The target is a DUF6527 family protein from Sphingomonas.

Target sequence: MPEGVVTMGYLLVVNARASVPAVLVENLDDAPAGAFEFYTMGRGERTIGGIILKCPCGCGTATAMPFRRASDEDAWPVWSWDGNEQTPTATPSLLIYQLNEAGQIVGEHWHGFLTAGEWRSC

Starting nanobody, numbered sequentially: QVQLVESGGGLVQSGDSLRLSCTASGRTITFNYMGWYRQAPGKRRELVADIVGDSDTDYADSVKGRFTISRDNTKDTVYLQMNSLKPEDTAVYYCNAANFELQAYYWGKGTQVTVSS

Here is the predicted structure of the unmutated complex.
């Protein structure tokens, strides 16, 4: 009998991250976690300013990821979007803070990436 | 939990005025951005007007000269004065407020404005 053959019972290389589909909807009312819609700014509906999204955690809270500033004088952070409307990728990560009643950060609520139409927590 | 509550919507006739207001309630947060967006059925939500800090206002071309955004002195409330309303202004109007340093972005549930001809 050949000896020295050790069969590992399984490969323990599972580095899965929780993911939630980023589903484009026409309206966020009552939409599921990770649903999003575009909003526009500038001339009419043609210039995409960013997205509005339901928090991927499932809490029902809506928030936003701006892709551009409203004016050149604004200094708010913006995300780089790949231009794909159905399966968007945006960078950098989205960090949603947990706030107390006094408006102070007490922790992270959700943190992750929008990658190819998925919210991937990190 | 911060909530933004819009009020002042309704059914009006072409040429009428309305004043929308939006008040933040719940947790105390300083907002360095407040704005109004609107969404008609089958269309994307579009920026109508916003204000950054105390005085940096911007307007969609379609509402310039007719609509005015303002904040009250407590900075908890934003207003949209809408004059010379047109049927094309019919939409749900949403309040938006943000503190960019906290990455805190909030949206109201909206108030309906309907302008009949």
């Amino acid at each position: 009998m050949p000896e020295g053959v050790v069969t590992m019972g399984y490969l323990l290389v599972v580095n899965a991250r929780a993911s939630v589909p980023a589903v484009l909807v026409e309206n966020l009312d009552d939409a599921p976690a990770g649903a999003f819609e575009f909003y526009t700014m500038g001339r009419g509906e043609r210039t995409i300013g960013g997205i509005i999204l339901k928090c991927p955690c499932g809490c029902g809270t809506a928030t936003a990821m701006p892709f551009r500033r409203a004016s050149d004088e604004d200094a708010w952070p913006v995300w780089s979007w790949d231009g794909n409307e159905q399966t968007p990728t945006a960078t950098p990560s989205l960090l949603i803070y947990q706030l107390n009643e006094a408006g102070q950060i007490v922790g992270e609520h959700w943190h992750g990436f929008l990658t190819a139409g998925e919210w991937r927590s990190c | 939990q911060v909530q933004l509550v819009e009020s002042g919507g309704g059914l009006v006739q072409s040429g009428d005025s309305l004043r929308l207001s939006c008040t933040a309630s719940g947790r105390t947060i300083t907002f360095n951005y407040m704005g109004w967006y609107r969404q008609a059925p089958g269309k994307r939500r579009e920026l109508v007007a916003d204000i950054v800090g105390d005085s940096d206002t911007d307007y969609a071309d379609s509402v310039k000269g007719r609509f005015t955004i303002s904040r009250d002195n407590t900075k908890d409330t934003v207003y949209l004065q809408m004059n010379s309303l047109k049927p094309e202004d019919t939409a749900v109007y949403y309040c938006n407020a943000a503190n960019f340093e906290l990455q805190a972005y909030y949206w109201g549930k909206g108030t309906q404005v309907t302008v009949s001809s």

Every structure and binding effect here is predicted from computer models rather than measured.

## Design 1: Q103W

Put simply, Q103W is predicted to loosen the binder's hold. In CDR3, Gln103 only grazes the target's Leu95 and Tyr97. Tryptophan rests against target Pro77 and Trp79 instead, but the binder's Arg27 loses its hydrogen bond to the target's Asn100 backbone. The starting nanobody remains our parent sequence, the best so far, on which each design builds.

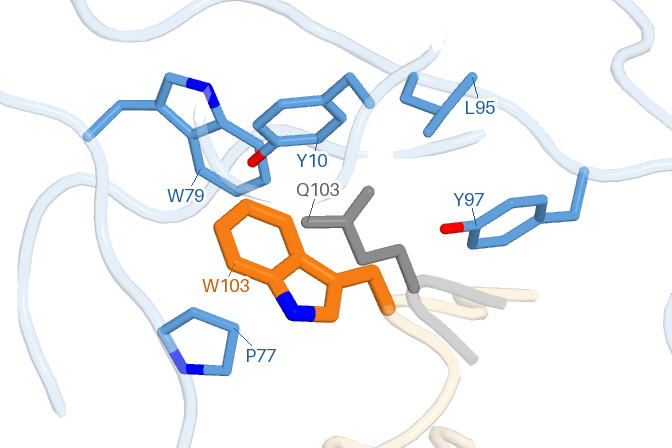
Q103W near target Pro77, Trp79, Leu95 and Tyr97, with the old side chain gray, the new one orange and target residues blue. Each close-up shows one of several predicted models, with close polar atoms joined by dashes; the text goes by what most predictions agree on, which may be fewer bonds.

## Design 2: D56N/L102F

We compare D56N/L102F with the parent sequence, and the computed effect on binding is negative. In CDR2, Asn56 removes a negative charge near the target's Glu73 and Asp74, which ought to help. In CDR3, Phe102 meets target Ile105 just as leucine does. These contacts don't explain the decline, and we keep neither mutation.

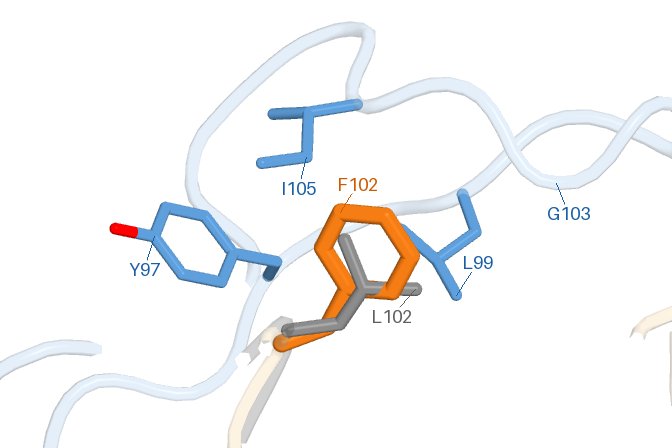
L102F beside target Leu99, Gly103 and Ile105.

## Design 3: F100G/Y105F

F100G/Y105F is predicted to be about neutral for binding. Both mutations lie in CDR3. Glycine gives up most of Phe100's contact with target Trp76 and Pro77, while Phe105 keeps tyrosine's contacts with target Ala64 and Pro66 and adds Thr63 and Trp76. Perhaps loss and gain cancel. The parent sequence stays.

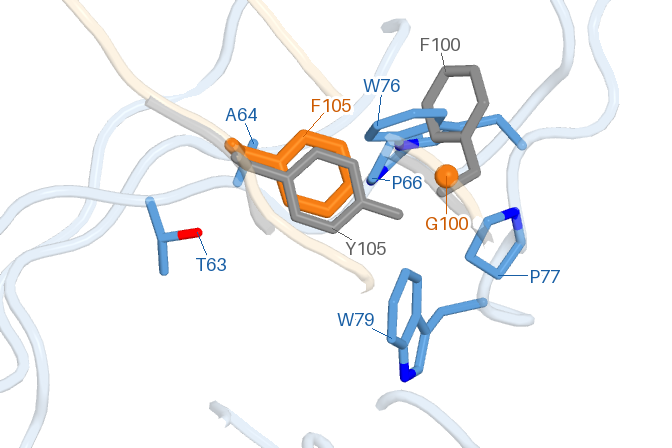
Y105F and F100G with target Thr63, Ala64, Pro66, Trp76 and Pro77.

## Design 4: V52T/Y105N

The binder bearing V52T/Y105N is expected to engage the target more tightly than the parent sequence does. Position 52, in CDR2, hardly reaches the target either way. At 105, the ring lying against target Ala64 and Pro66 goes, and the asparagine's backbone hydrogen-bonds to Thr63, on a target strand. A smaller residue may let the chain settle closer, though we cannot credit either mutation alone. Both enter the parent sequence.

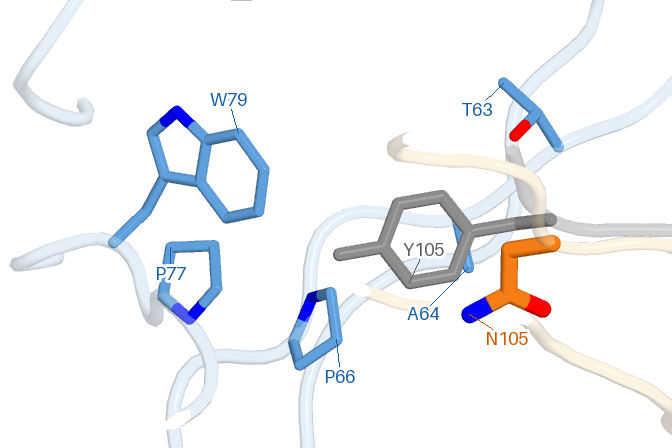
Y105N beside target Thr63, Ala64 and Pro66.

## Design 5: Y59F/L102Y

In plain terms, Y59F/L102Y makes the modelled binder stick less tightly. Position 59, in CDR2, has no lasting target contact before or after. Tyr102 still meets target Ile105, but the binder's Arg27 and Ile29, over in CDR1, lose hold of target Leu99. The larger ring may disturb that neighboring loop. We drop both mutations.

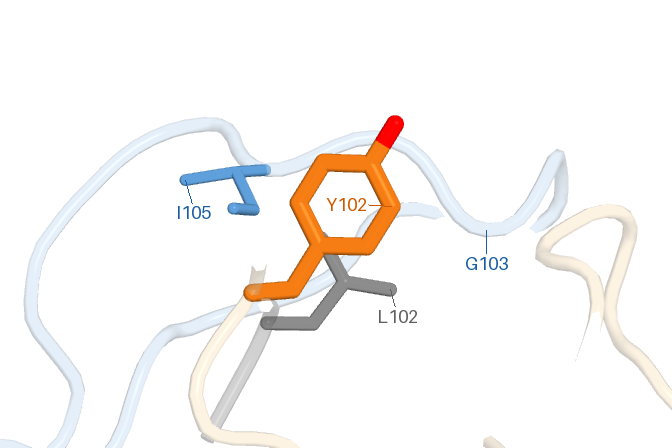
L102Y beside target Gly103 and Ile105.

## Design 6: L102F

For L102F alone against the parent sequence, the computed effect on binding is strongly negative. Phenylalanine preserves the contact with target Ile105, yet the binder's Arg27 loses its hydrogen bonds to the backbone of target Leu99 and Asn100. Both side chains are hydrophobic, so shape seems to matter: a flat ring apparently fits worse than branched leucine. Leu102 stays.

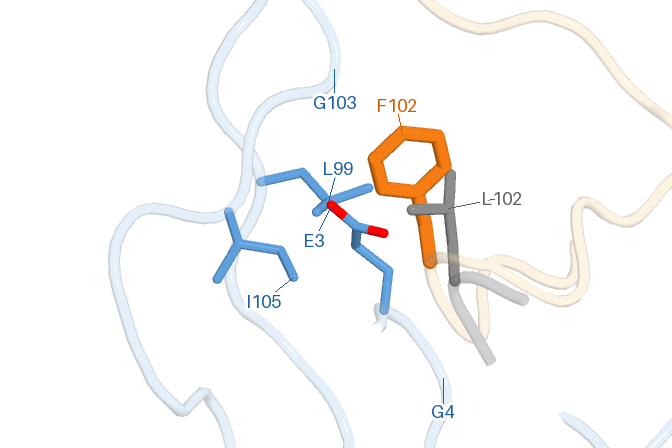
L102F among target Leu99, Gly103 and Ile105.

## Design 7: F100D/L102G

F100D/L102G is predicted to be very unfavorable for binding. The binder's Phe100 lies against target Trp76 and its Leu102 against Ile105, whereas the replacements only brush the target around Trp76 and Pro77. The binder shifts, and its Arg27 loses its bonds to the target backbone. Stripping this much hydrophobic surface probably unseats CDR3, and we discard the pair.

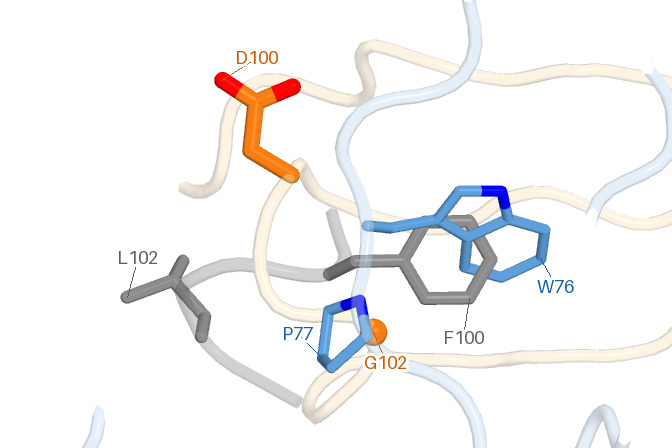
L102G and F100D near target Trp76 and Pro77, with the old binder laid onto the new pose.

## Design 8: L102Q

With L102Q, the binder is expected to engage the target less tightly than the parent sequence does. Glutamine trades the contact with target Ile105 for a hydrogen bond to the target's Gly103 backbone. That bond, which competes with water, seems a poor exchange for nonpolar contact. We keep leucine.

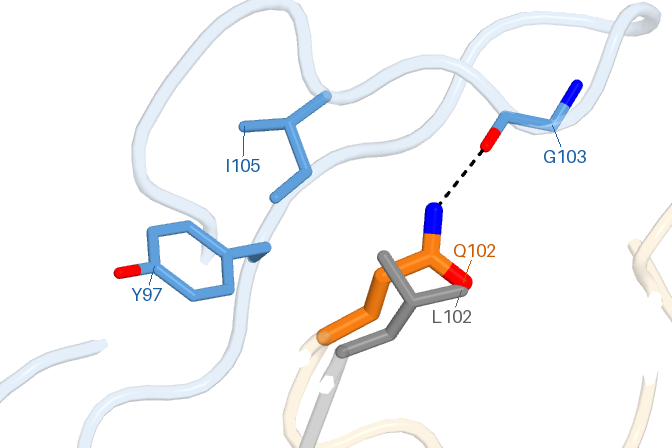
L102Q near target Tyr97, Gly103 and Ile105.

## Design 9: R27W

Put simply, R27W leaves predicted binding about where it is. The binder's Arg27 lies along target Leu99, Asn100 and Glu101, hydrogen-bonding to the backbone there. Tryptophan covers the same residues without the bonds. So those bonds look replaceable, and their loss in earlier designs may be only a symptom of poor fit. The parent sequence is unchanged.

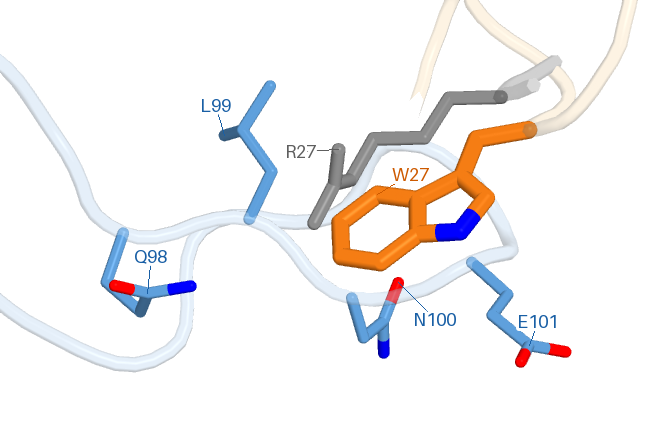
R27W along target Leu99, Asn100 and Glu101.

## Design 10: N105S

Set N105S against the parent sequence, and computed binding falls. The binder's Ser105 rests against target Trp76 and lacks the backbone bond to Thr63, while its Arg27 again loses its backbone partners. Being small and polar is apparently not enough here. Asparagine may position the chain better, and it stays.

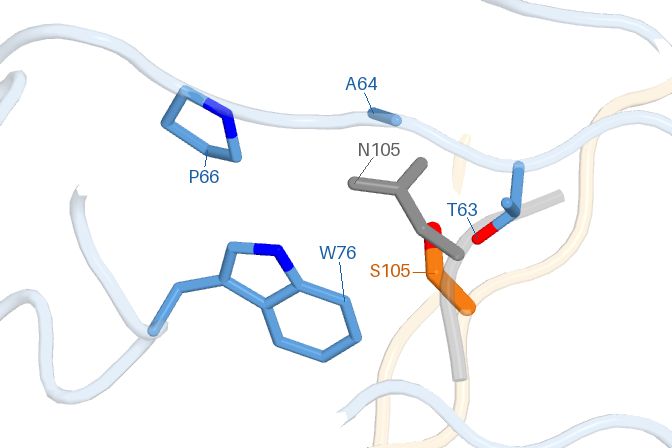
N105S with target Thr63, Ala64, Pro66 and Trp76.

## Design 11: Y33R/D58N

Y33R/D58N is predicted to be favorable for binding. In CDR1, Arg33 keeps tyrosine's contact with target Trp76 and adds a salt bridge to target Asp74. In CDR2, Asn58 turns a salt bridge with target Arg43 into a hydrogen bond. The binder's Leu102 also reaches target Leu99. The new charge pair may help, but neither mutation is tested alone. Both join the parent sequence.

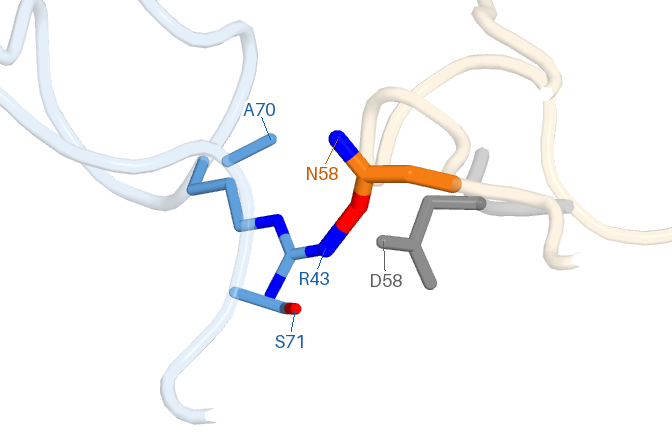
D58N near target Arg43, Ala70 and Ser71.

## Design 12: A98E

The binder bearing A98E engages the target more tightly in the model than the parent sequence does. Ala98, in CDR3, scarcely reaches target Trp76. Glutamate, longer and negatively charged, forms a salt bridge with Arg69 on a target loop. With just one mutation, that pairing is the likely reason for the gain. We carry Glu98 forward.

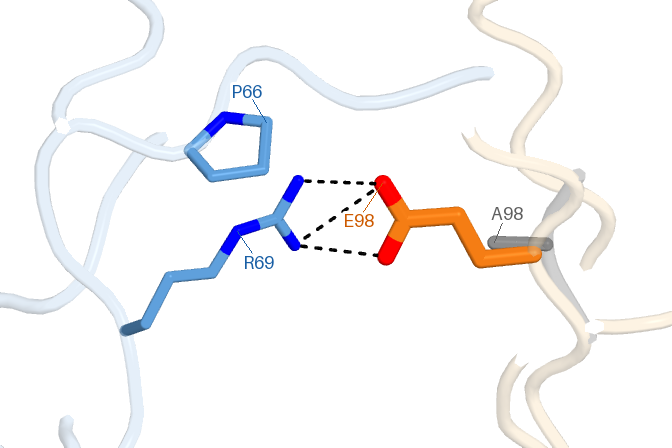
A98E beside target Pro66 and Arg69.

## Design 13: Y59V/L102G

Simply put, Y59V/L102G makes the predicted grip far weaker. The binder's position 59 still makes no lasting contact. Gly102 gives up leucine's contacts with target Leu99 and Ile105, and framework Trp107 leaves target Ala62 and Ala64. Losing leucine is the likelier cause, given our other results there, although valine could contribute. Neither mutation is kept.

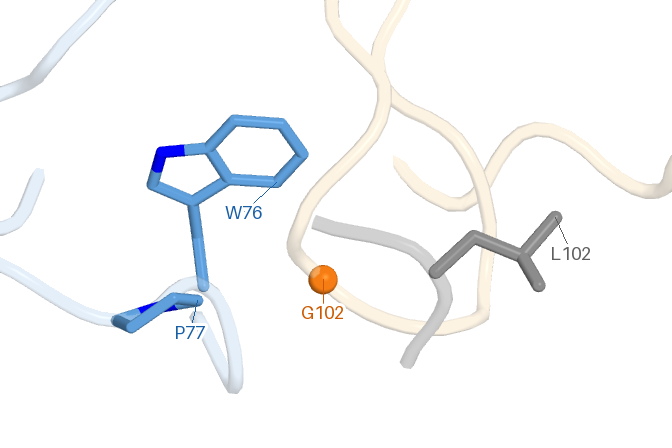
L102G with target Trp76 and Pro77, the old binder laid onto the new pose.

## Design 14: R27K/F100W

Comparing R27K/F100W with the parent sequence, computed binding is essentially flat. The binder's Lys27 lies along the target's Leu99 to Glu101 stretch without arginine's hydrogen bonds. Its Trp100 settles against target Asp74, Ala75 and Trp76, whereas Phe100 by now only grazes Arg69. The added surface brings no net gain, so the parent sequence stands.

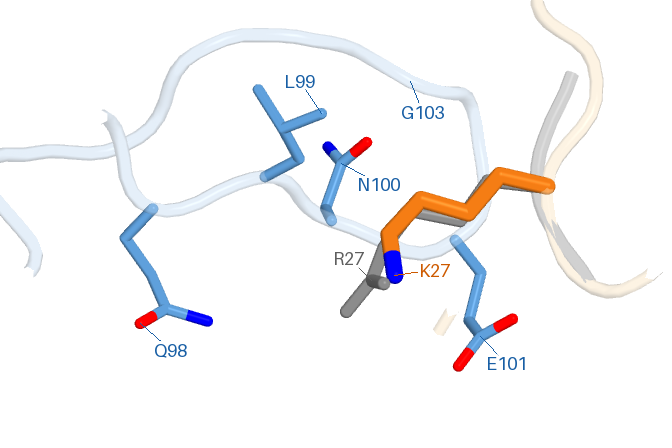
R27K along target Leu99, Asn100, Glu101 and Gly103.

## Design 15: N105D

N105D is expected to be unfavorable for binding. Like asparagine, aspartate touches target Thr63 and Ala64, and it hydrogen-bonds to both. But the binder's Trp107 loses contact with those same residues, and its Arg27 loses the bond to target Leu99. The shape is almost unchanged, so sheltering a charge from water may be the cost. We retain Asn105.

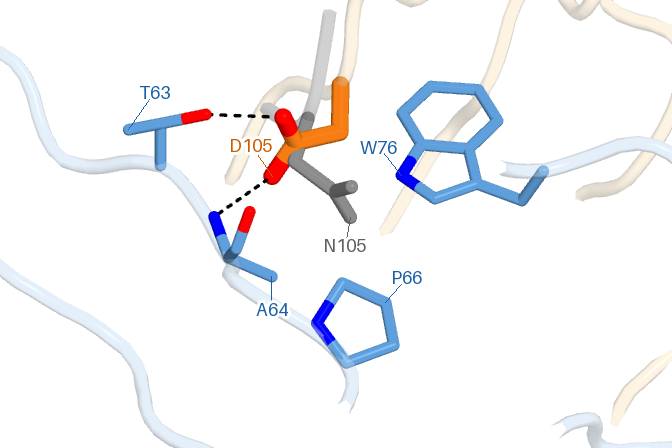
N105D against target Thr63, Ala64 and Trp76.

## Design 16: R27N/Y59E

The binder bearing R27N/Y59E is predicted to engage the target about as tightly as the parent sequence does. Asn27 gives up arginine's contacts, and position 59 still has no lasting partner. The binder's Asn105 loses its bond to target Thr63, but its Thr28 gains hydrogen bonds to the backbone of target Glu101 and Gly103, perhaps compensating. We adopt neither mutation.

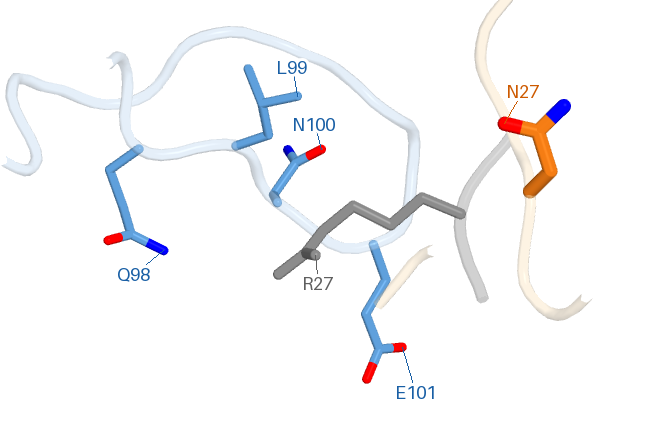
R27N near target Leu99, Asn100 and Glu101.

## What this target wants

The best design overall is design 12, carrying Y33R/V52T/D58N/A98E/Y105N, and it is predicted to bind far better than the starting nanobody.

Final sequence: QVQLVESGGGLVQSGDSLRLSCTASGRTITFNRMGWYRQAPGKRRELVADITGDSDTNYADSVKGRFTISRDNTKDTVYLQMNSLKPEDTAVYYCNAENFELQANYWGKGTQVTVSS

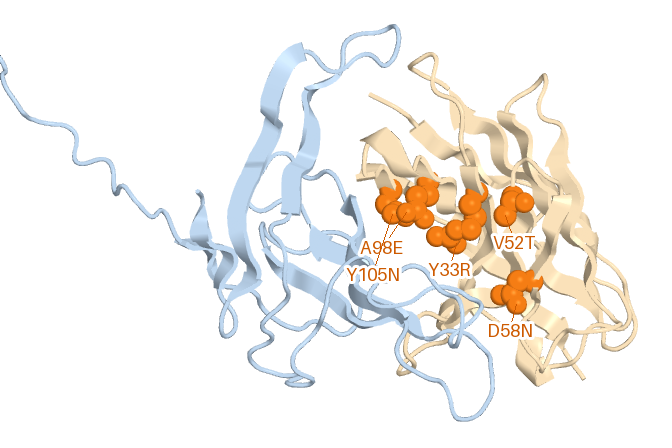
The whole final complex, with the target pale blue, the binder pale orange and side chains that differ from the start as orange spheres.

Much of the modelled interface rests on framework residues we never mutate. The binder's Arg44 and Arg45 form salt bridges with target Glu85 and Glu37, its Arg45 and Leu47 pair backbones with target Thr40, and its Trp107 covers target Ile52 and Ala62 to Ala64.

In CDR3, the predictions favor an acid at 98 to meet target Arg69, leucine at 102 against target Leu99 and Ile105, and a neutral asparagine at 105 beside target Thr63. They also favor Thr52, Arg33 and Asn58, though only in the combinations tested. Arg33 needs caution: in the final model it sits near the like-charged target Arg69, so its earlier salt bridge is uncertain. Binder position 27 appears tolerant, and extra bulk at 100 shows no benefit.

The predictions argue against aromatic rings, glutamine or glycine at binder position 102, tryptophan at 103, and serine or aspartate at 105. Overall, they favor well-fitted side chains and a matched charge over simply adding contact.